The site on this heavy metal-binding domain-containing protein from Betaproteobacteria poses an awkward chemical problem. It consists mostly of β-strands, where serines, threonines and glutamines lie among hydrophobic side chains. A binder has to cover the nonpolar patches while giving the polar groups it buries, backbone included, a substitute for water.

Target sequence: MLLITTPALPEGLVVKKAWSLVSVTQAIQISRKTVAQSLGGLFTGTNDRDEFKEALRDLAAKAPAQANAITGIQSSSTSQQFANGTFLYLTLIGTPVFYEERKE

Starting binder, a 94-residue minibinder: SEIERELRRFIRELRREGIKADVDLENREIIFPDEEDARKAIRIFQRVLREAFEKYRREGGEPPYVLEASVEVDPETGYPKMKFEQRPLPKPNQ

Computed backbone of the complex, before any changes:
């Protein structure tokens, strides 16, 4: 499944069907990275934390079975410091679509 | 239960914001009439969670669990459906 932060697909791909939004709001414990560093690696593949990758997989799992992409993915979070570390509530939101290659 | 109390607070906040939604507390599901209202509800949920966590922090405690949410496309209506799950907060190694 293609997961992108832009509302538009790459050149040569055409949206044939779109659904309403999908989202997840999940709790993640962070020990050493700032919230910005943790989120910044999510889409670049530099974040090796399973919790963030799991959140993105969970978002994809909310898409209809026919969808092959989620576009316009946005993230937001709130964090609190407790004695056992930083606690992050991560929200991911996106638009599931079905796309095809443009025929010429 | 505690999850029902938290959900009722969240539902009260939705109504205060003028969001009309089909609520099924038994199944912990809420169906929204459109995408805009679902997006507002997600922001309201984040606010409610933040306020609850700030209260725990002020009182010197930790929440024993977390309330998680997701939005999916309801297959019967095509409308956004929000679902809720309670999970234990991960404990640190001691």
């Amino acid at each position: 499944m293609l997961l992108i932060t832009t509302p538009a697909l790459p050149e040569g791909l055409v949206v044939k069907k779109a659904w309403s939004l999908v989202s997840v709001t999940q709790a993640i414990q962070i020990s050493r990275k700032t919230v910005a560093q943790s989120l910044g690696g999510l889409f670049t593949g530099t974040n090796d934390r399973d919790e963030f990758k799991e959140a993105l997989r969970d978002l994809a799992a909310k898409a209809p079975a026919q969808a092959n992409a989620i576009t316009g993915i946005q993230s937001s979070s709130t964090s609190q410091q407790f004695a056992n570390g930083t606690f992050l509530y991560l929200t991911l939101i996106g638009t599931p679509v079905f796309y095809e290659e443009r025929k010429e | 239960s505690e999850i029902e109390r938290e959900l009722r607070r969240f539902i009260r906040e939705l109504r205060r914001e003028g969001i009309k939604a089909d609520v099924d507390l038994e199944n912990r599901e809420i169906i929204f009439p459109d995408e805009e209202d679902a997006r507002k509800a997600i922001r309201i949920f984040q606010r409610v969670l933040r306020e609850a966590f700030e209260k725990y922090r002020r009182e010197g405690g930790e929440p024993p669990y977390v309330l998680e949410a997701s939005v999916e496309v309801d297959p019967e209506t095509g409308y956004p459906k929000m679902k809720f799950e309670q999970r234990p907060l991960p404990k640190p190694n001691q």

All structures and changes in binding described here are computed, and none has been measured. Target residues are labelled as such, and all others belong to the binder.

At the start, the binder's second helix lies across the target's sheet, with F53 against target Q80, F82, F87 and Y89. Its third strand pairs with the backbone of target S23 and T25. Each trial mutates the best design so far, called the reference.

## Trial 1: E72M+P80L

E72M+P80L leaves predicted affinity about where it was. On the third strand, M72 rests against target K62 as the glutamate did. On the fourth, L80 takes over proline's contacts with target S20 and L21. Small shifts elsewhere include the loss of S70's hydrogen bond to target K62. The new side chains find no new partners, and the starting design remains the reference.

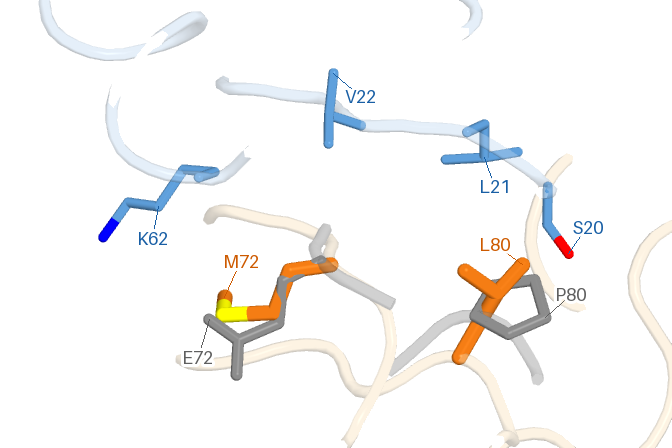
P80L and E72M beside target S20, L21, V22 and K62, with old side chains in gray, new ones in orange and target residues in blue. Here and below, any dashes link polar atoms that lie close in one sampled model; the description keeps to bonds found in a majority of the models.

## Trial 2: E68I+Y79I

The E68I+Y79I variant is predicted to bind far worse. E68, on the third strand, lay against target Q26 and hydrogen-bonded to the backbone of target A27. Isoleucine has no polar side-chain group for such a bond and touches target T25 instead, while F45 loses its contact with that threonine. Y79 only grazed target S20, and I79 makes no lasting contact. The lost backbone bond is a plausible cost, though the tyrosine may also matter.

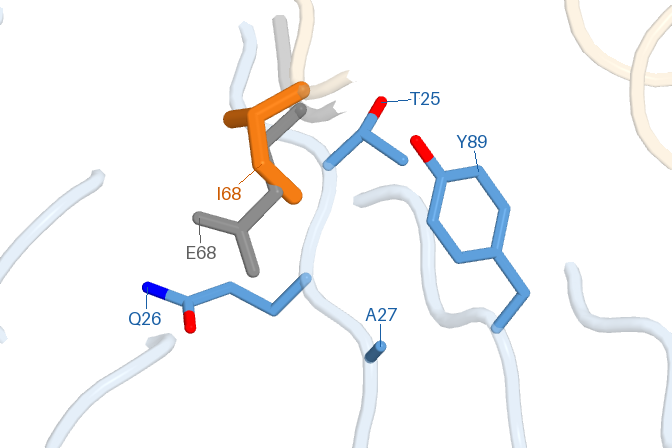
E68I with target T25, Q26, A27 and Y89.

## Trial 3: E35N+A69M

With E35N+A69M, predicted affinity rises. E35, in the second helix, simply leaned on target L21. The shorter N35 touches both target S20 and L21 and hydrogen-bonds to the latter's backbone. On the third strand, M69 keeps alanine's backbone bond to target T25 and adds side-chain packing against it, as suits a residue that carries a methyl group.

Either mutation could explain the gain, which comes despite R57 losing its bond to the backbone of target Q81. Both are carried into the new reference.

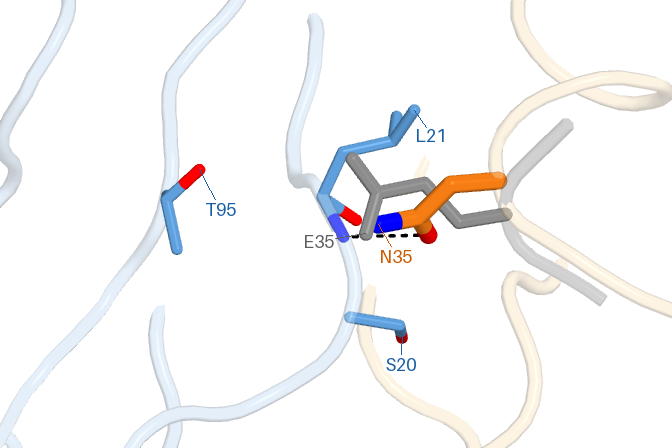
E35N near target S20, L21 and T95.

## Trial 4: N35F+R50A

N35F+R50A is expected to be a much weaker binder. F35 still sits against target S20 and L21, but its ring cannot hydrogen-bond to the backbone there. In the same helix, position 50 only brushes target T78 and Q80, whether arginine or alanine. A bulky ring may suit this partly polar loop poorly, although removing the arginine could contribute too.

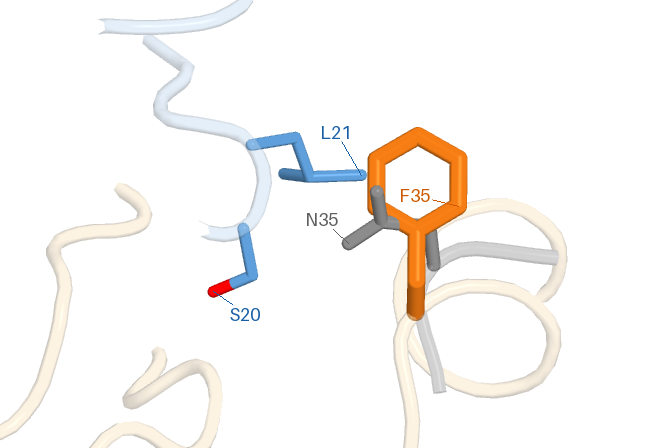
N35F next to target S20 and L21.

## Trial 5: Q46L+V73L

Predicted affinity falls sharply with Q46L+V73L. From the second helix, Q46 hydrogen-bonded to target S76 and T91. Leucine packs against the threonine but offers neither hydroxyl a partner. On the third strand, V73 touched target W19 and P64, whereas L73 keeps only the tryptophan.

F45 also parts from target T25. A new salt bridge from E72 to target K62 and a backbone bond from L67 to target Y89 do not compensate. Covering hydroxyls with hydrocarbon is often costly, but the two mutations cannot be separated here.

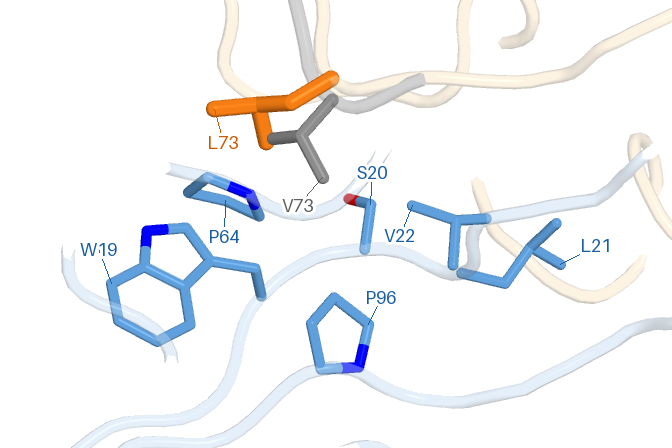
V73L among target W19, S20, L21, V22, P64 and P96.

## Trial 6: E54R+S70A

By the score, E54R+S70A is level with the reference. The helix residue E54 hardly reached target Q80, and R54 has no stable partner. On the third strand, A70 stays against target K62 but gives up serine's hydrogen bond to it and the contact with target V24. That bond seems dispensable, perhaps because water solvates a lysine just as well.

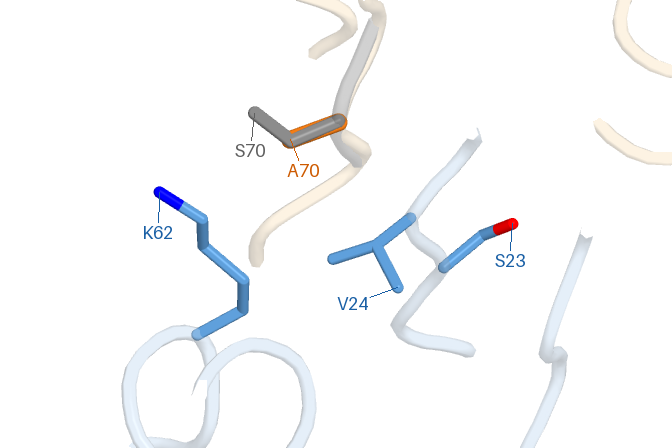
S70A with target S23, V24 and K62.

## Trial 7: E68R+V71L

E68R+V71L proves inferior by the score. R68 forms a salt bridge with target D58, abandoning target Q26 and the backbone of target A27. Along the same strand, L71 retains valine's packing on target L21 and S23 and its backbone bond to the serine, and also reaches target V22. F45 again loses target T25.

Both replacements of E68 have now lost its backbone bond and fared poorly, which suggests the bond matters. Leucine may also sit less well in a strand than β-branched valine.

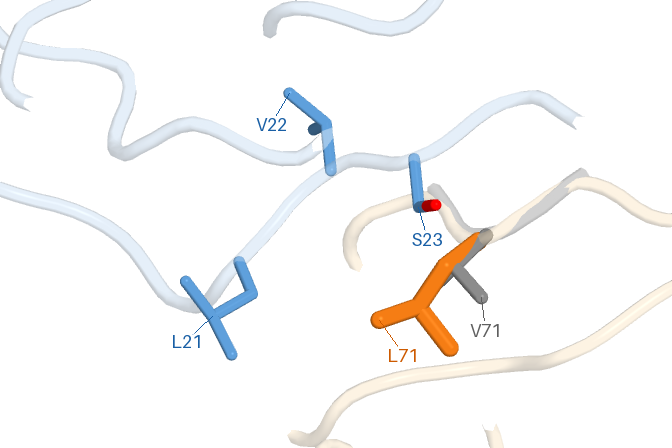
V71L against target L21, V22 and S23.

## Trial 8: S70A+P92A

S70A+P92A makes no real difference to predicted binding. As before, A70 touches target K62 without a hydrogen bond. In the binder's tail, P92 only skimmed target Q29 and N84. A92 packs against the asparagine and bonds to the glutamine through its backbone. Contacts made by a flexible tail may repay little more than the cost of holding it still.

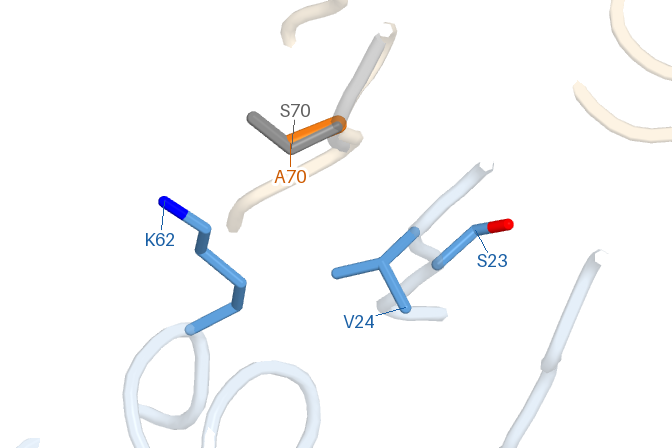
S70A alongside target S23, V24 and K62.

## Trial 9: E54D+L67H

The reference and E54D+L67H are expected to bind about equally well. D54 turns a glancing contact with target Q80 into a hydrogen bond. On the third strand, H67 bonds to target Y89, which L67 scarcely touched. That bond uses the binder's backbone, so it does not require histidine. Such polar contacts may merely replace bonds to water, and neither mutation is kept.

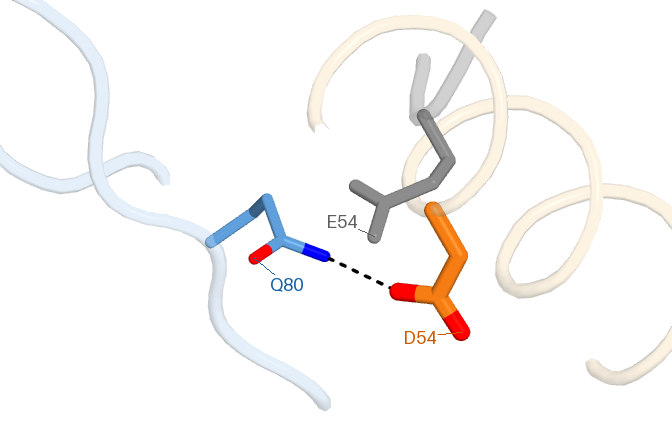
E54D and target Q80.

## Trial 10: N35D+L89V

Predicted affinity holds steady with N35D+L89V. Aspartate is close to asparagine in shape and reproduces its contacts with target S20 and L21, including the backbone bond. In the tail, the smaller V89 draws back from target F87, against which leucine packed. The added charge and the looser contact both appear tolerable.

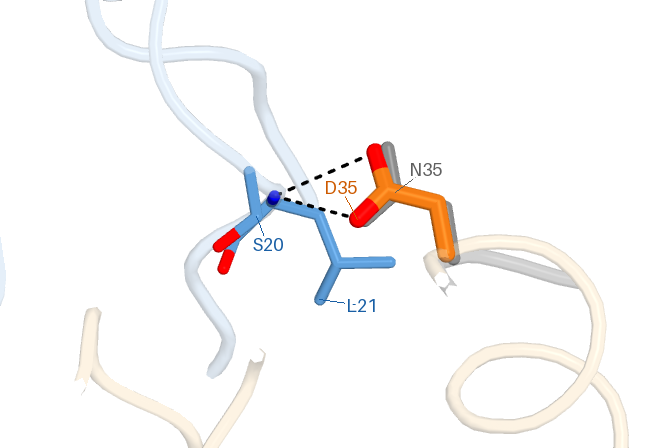
N35D at target S20 and L21.

## Trial 11: N35E+L89P

N35E+L89P also comes out even by the score. The restored glutamate touches target S20 and L21 without the backbone bond, and P89 has no consistent target contact. Meanwhile, Q46 and R50 pick up packing on target T91 and T78.

Losing the bond at position 35 therefore seems to cost little, which hints that M69 supplied much of the gain in trial 3. It also suggests that any harm from F35 came from its bulk or nonpolar character.

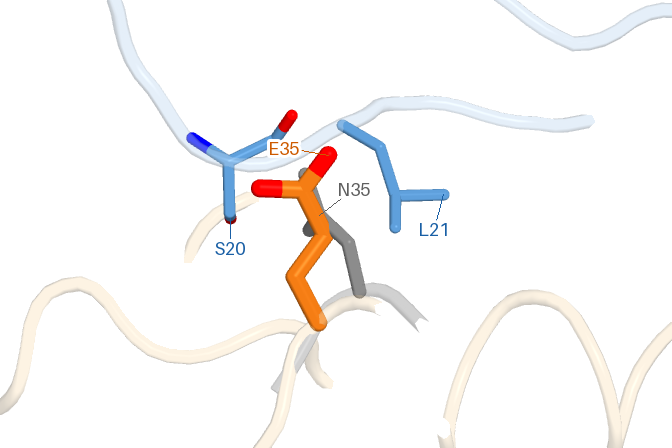
N35E facing target S20 and L21.

## Trial 12: E62R+V73L

E62R+V73L is predicted to bind worse than the reference. In the loop after the second helix, R62 packs against target F82, which glutamate only grazed. This time L73 touches target S20 as well as target W19 and P64, but G78 loses its backbone bond to that serine. The salt bridge between E72 and target K62 reappears.

Both variants containing L73 have done poorly, so the longer side chain may fit this corner less well, although it never appears alone.

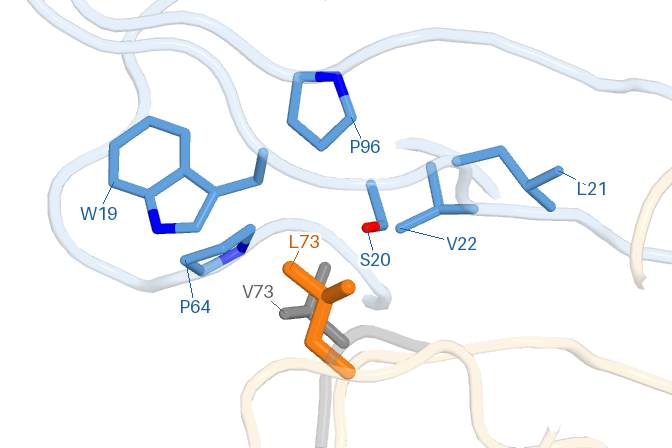
V73L surrounded by target W19, S20, L21, V22, P64 and P96.

## Trial 13: E72D+P80F

By the score, E72D+P80F is far inferior. E72 had rested on target K62 and P80 on target S20, but the variant cannot be placed reliably on the target, so its contacts offer no explanation. Since methionine and leucine were tolerated here in trial 1, the large ring at position 80 or the short aspartate, a poor strand former, might be responsible.

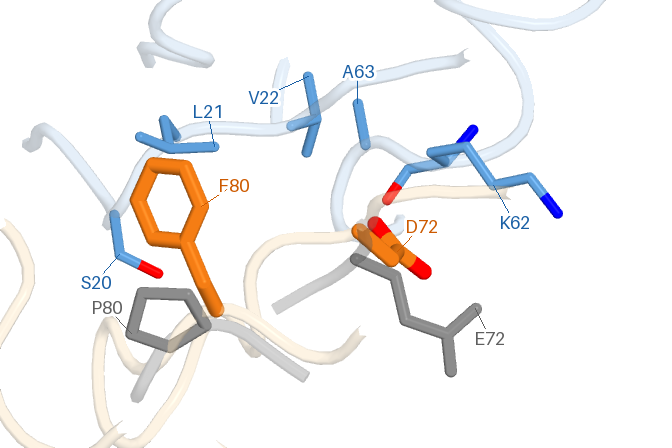
E72D+P80F laid onto the reference's pose, near target S20, L21, V22, K62 and A63.

## Trial 14: P63L+L89V

P63L+L89V is expected to be a stronger binder. In the loop after the second helix, P63 touched only target F82. L63 packs against both target F82 and F87 and makes a backbone hydrogen bond to target N84. Leucine offers these aromatic rings a longer hydrophobic side chain, and replacing proline also frees a backbone NH.

V89 keeps leucine's contact with target F87, while the helix adds packing from A38 to target L21 and from R50 and F53 to target T78. L89V brought no gain in trial 10, so P63L is the likelier cause, though it is not isolated. The reference now takes on both mutations.

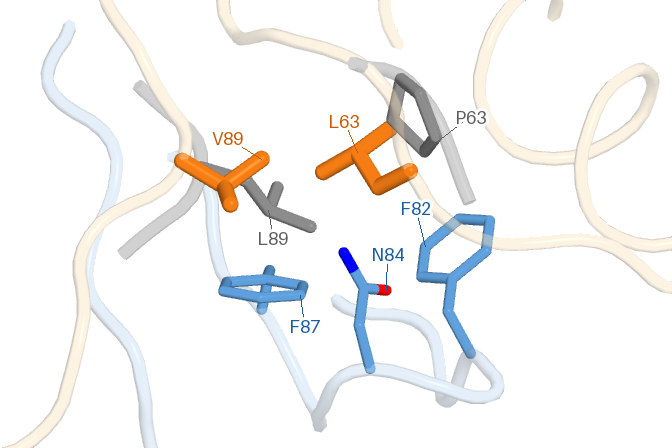
P63L+L89V with target F82, N84 and F87, the old binder laid onto the new pose.

## Trial 15: R57H+L67M

Little changes in predicted affinity with R57H+L67M. In the second helix, H57 preserves arginine's packing and hydrogen bond with target Q80 and adds a bond to the backbone of target Q81. M67 makes the same backbone bond to target Y89 that L67 has in the current reference. Neither position seems to depend much on its exact side chain.

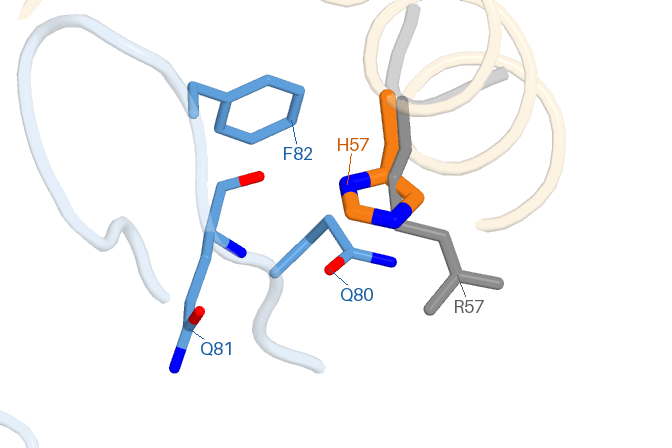
R57H beside target Q80, Q81 and F82.

## Trial 16: R57K+S70E

R57K+S70E is predicted to bind about as well as the reference. K57 stays against target Q80 but moves its hydrogen bond to the backbone of target Q81. E70 adds a salt bridge to serine's contact with target K62. Pairing with this lysine again brings no evident benefit, possibly because the attraction only offsets the cost of desolvating the charges.

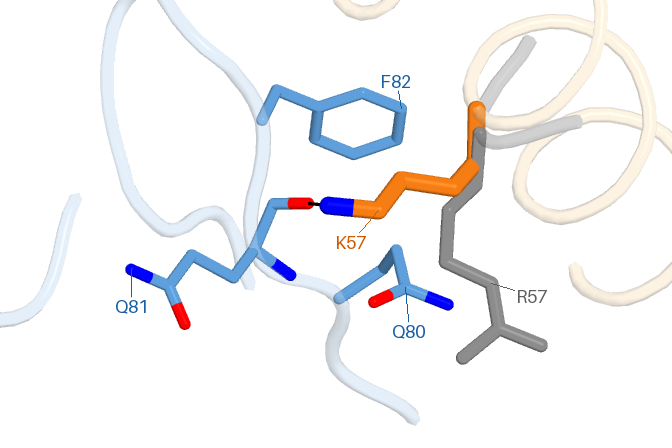
R57K near target Q80, Q81 and F82.

## Trial 17: V71I+P80A

Predicted affinity falls with V71I+P80A. Like leucine earlier, I71 keeps valine's contacts and extends to target V22. A80 barely reaches target S20, on which proline packed. Farther away, F45 loses target T25, and R50 and F53 lose target T78.

Isoleucine is β-branched, so a problem shared with leucine would more likely be size, perhaps nudging the helix off the sheet. The loss of proline could equally contribute.

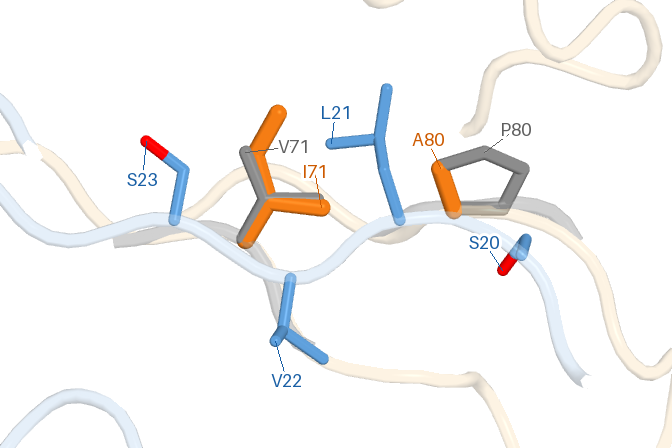
V71I+P80A with target S20, L21, V22 and S23.

## The resulting design

The best design overall comes from trial 14 and carries E35N+P63L+A69M+L89V. It is predicted to bind far better than the start, and its interface is modelled with confidence.

Final sequence: SEIERELRRFIRELRREGIKADVDLENREIIFPDNEDARKAIRIFQRVLREAFEKYRREGGELPYVLEMSVEVDPETGYPKMKFEQRPVPKPNQ

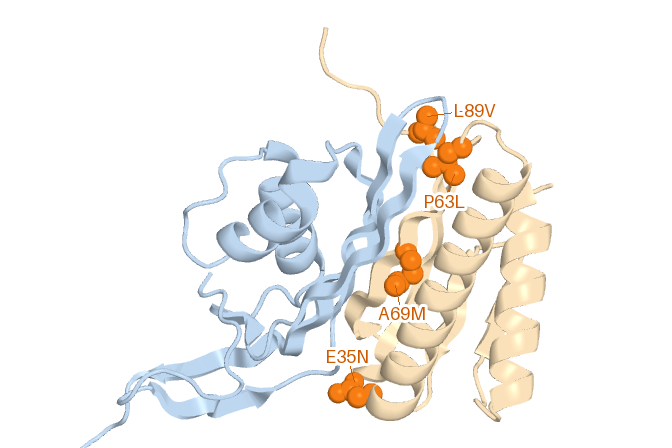
The whole final complex, with the target in pale blue, the binder in pale orange and side chains that differ from the start as orange spheres.

## What this target wants

The predictions favor a strand paired with the target's backbone and supported by hydrophobic packing. M69 and V71 bond to target T25 and S23, while F45 and the methionine side chain cover the threonine. Around target F82, F87 and Y89, they favor aromatic or aliphatic residues, as supplied by F53, L63, L49 and V66.

They also favor keeping polar side chains at Q46, facing target S76, and E68, facing the backbone of target A27. Valine looks safest at positions 71 and 73, and asparagine, aspartate or glutamate all serve at 35. Positions 54, 57, 67, 70, 89 and 92 accept the substitutions tried with little predicted effect.

Because mutations came in pairs, the warnings are inferences. The predictions argue against phenylalanine at 35 or 80, larger side chains at 71 or 73, and hydrocarbon in place of Q46 or E68. Every variant that lost the contact between F45 and target T25 is predicted to bind worse, and none that gained a salt bridge to target K62 is predicted to bind better.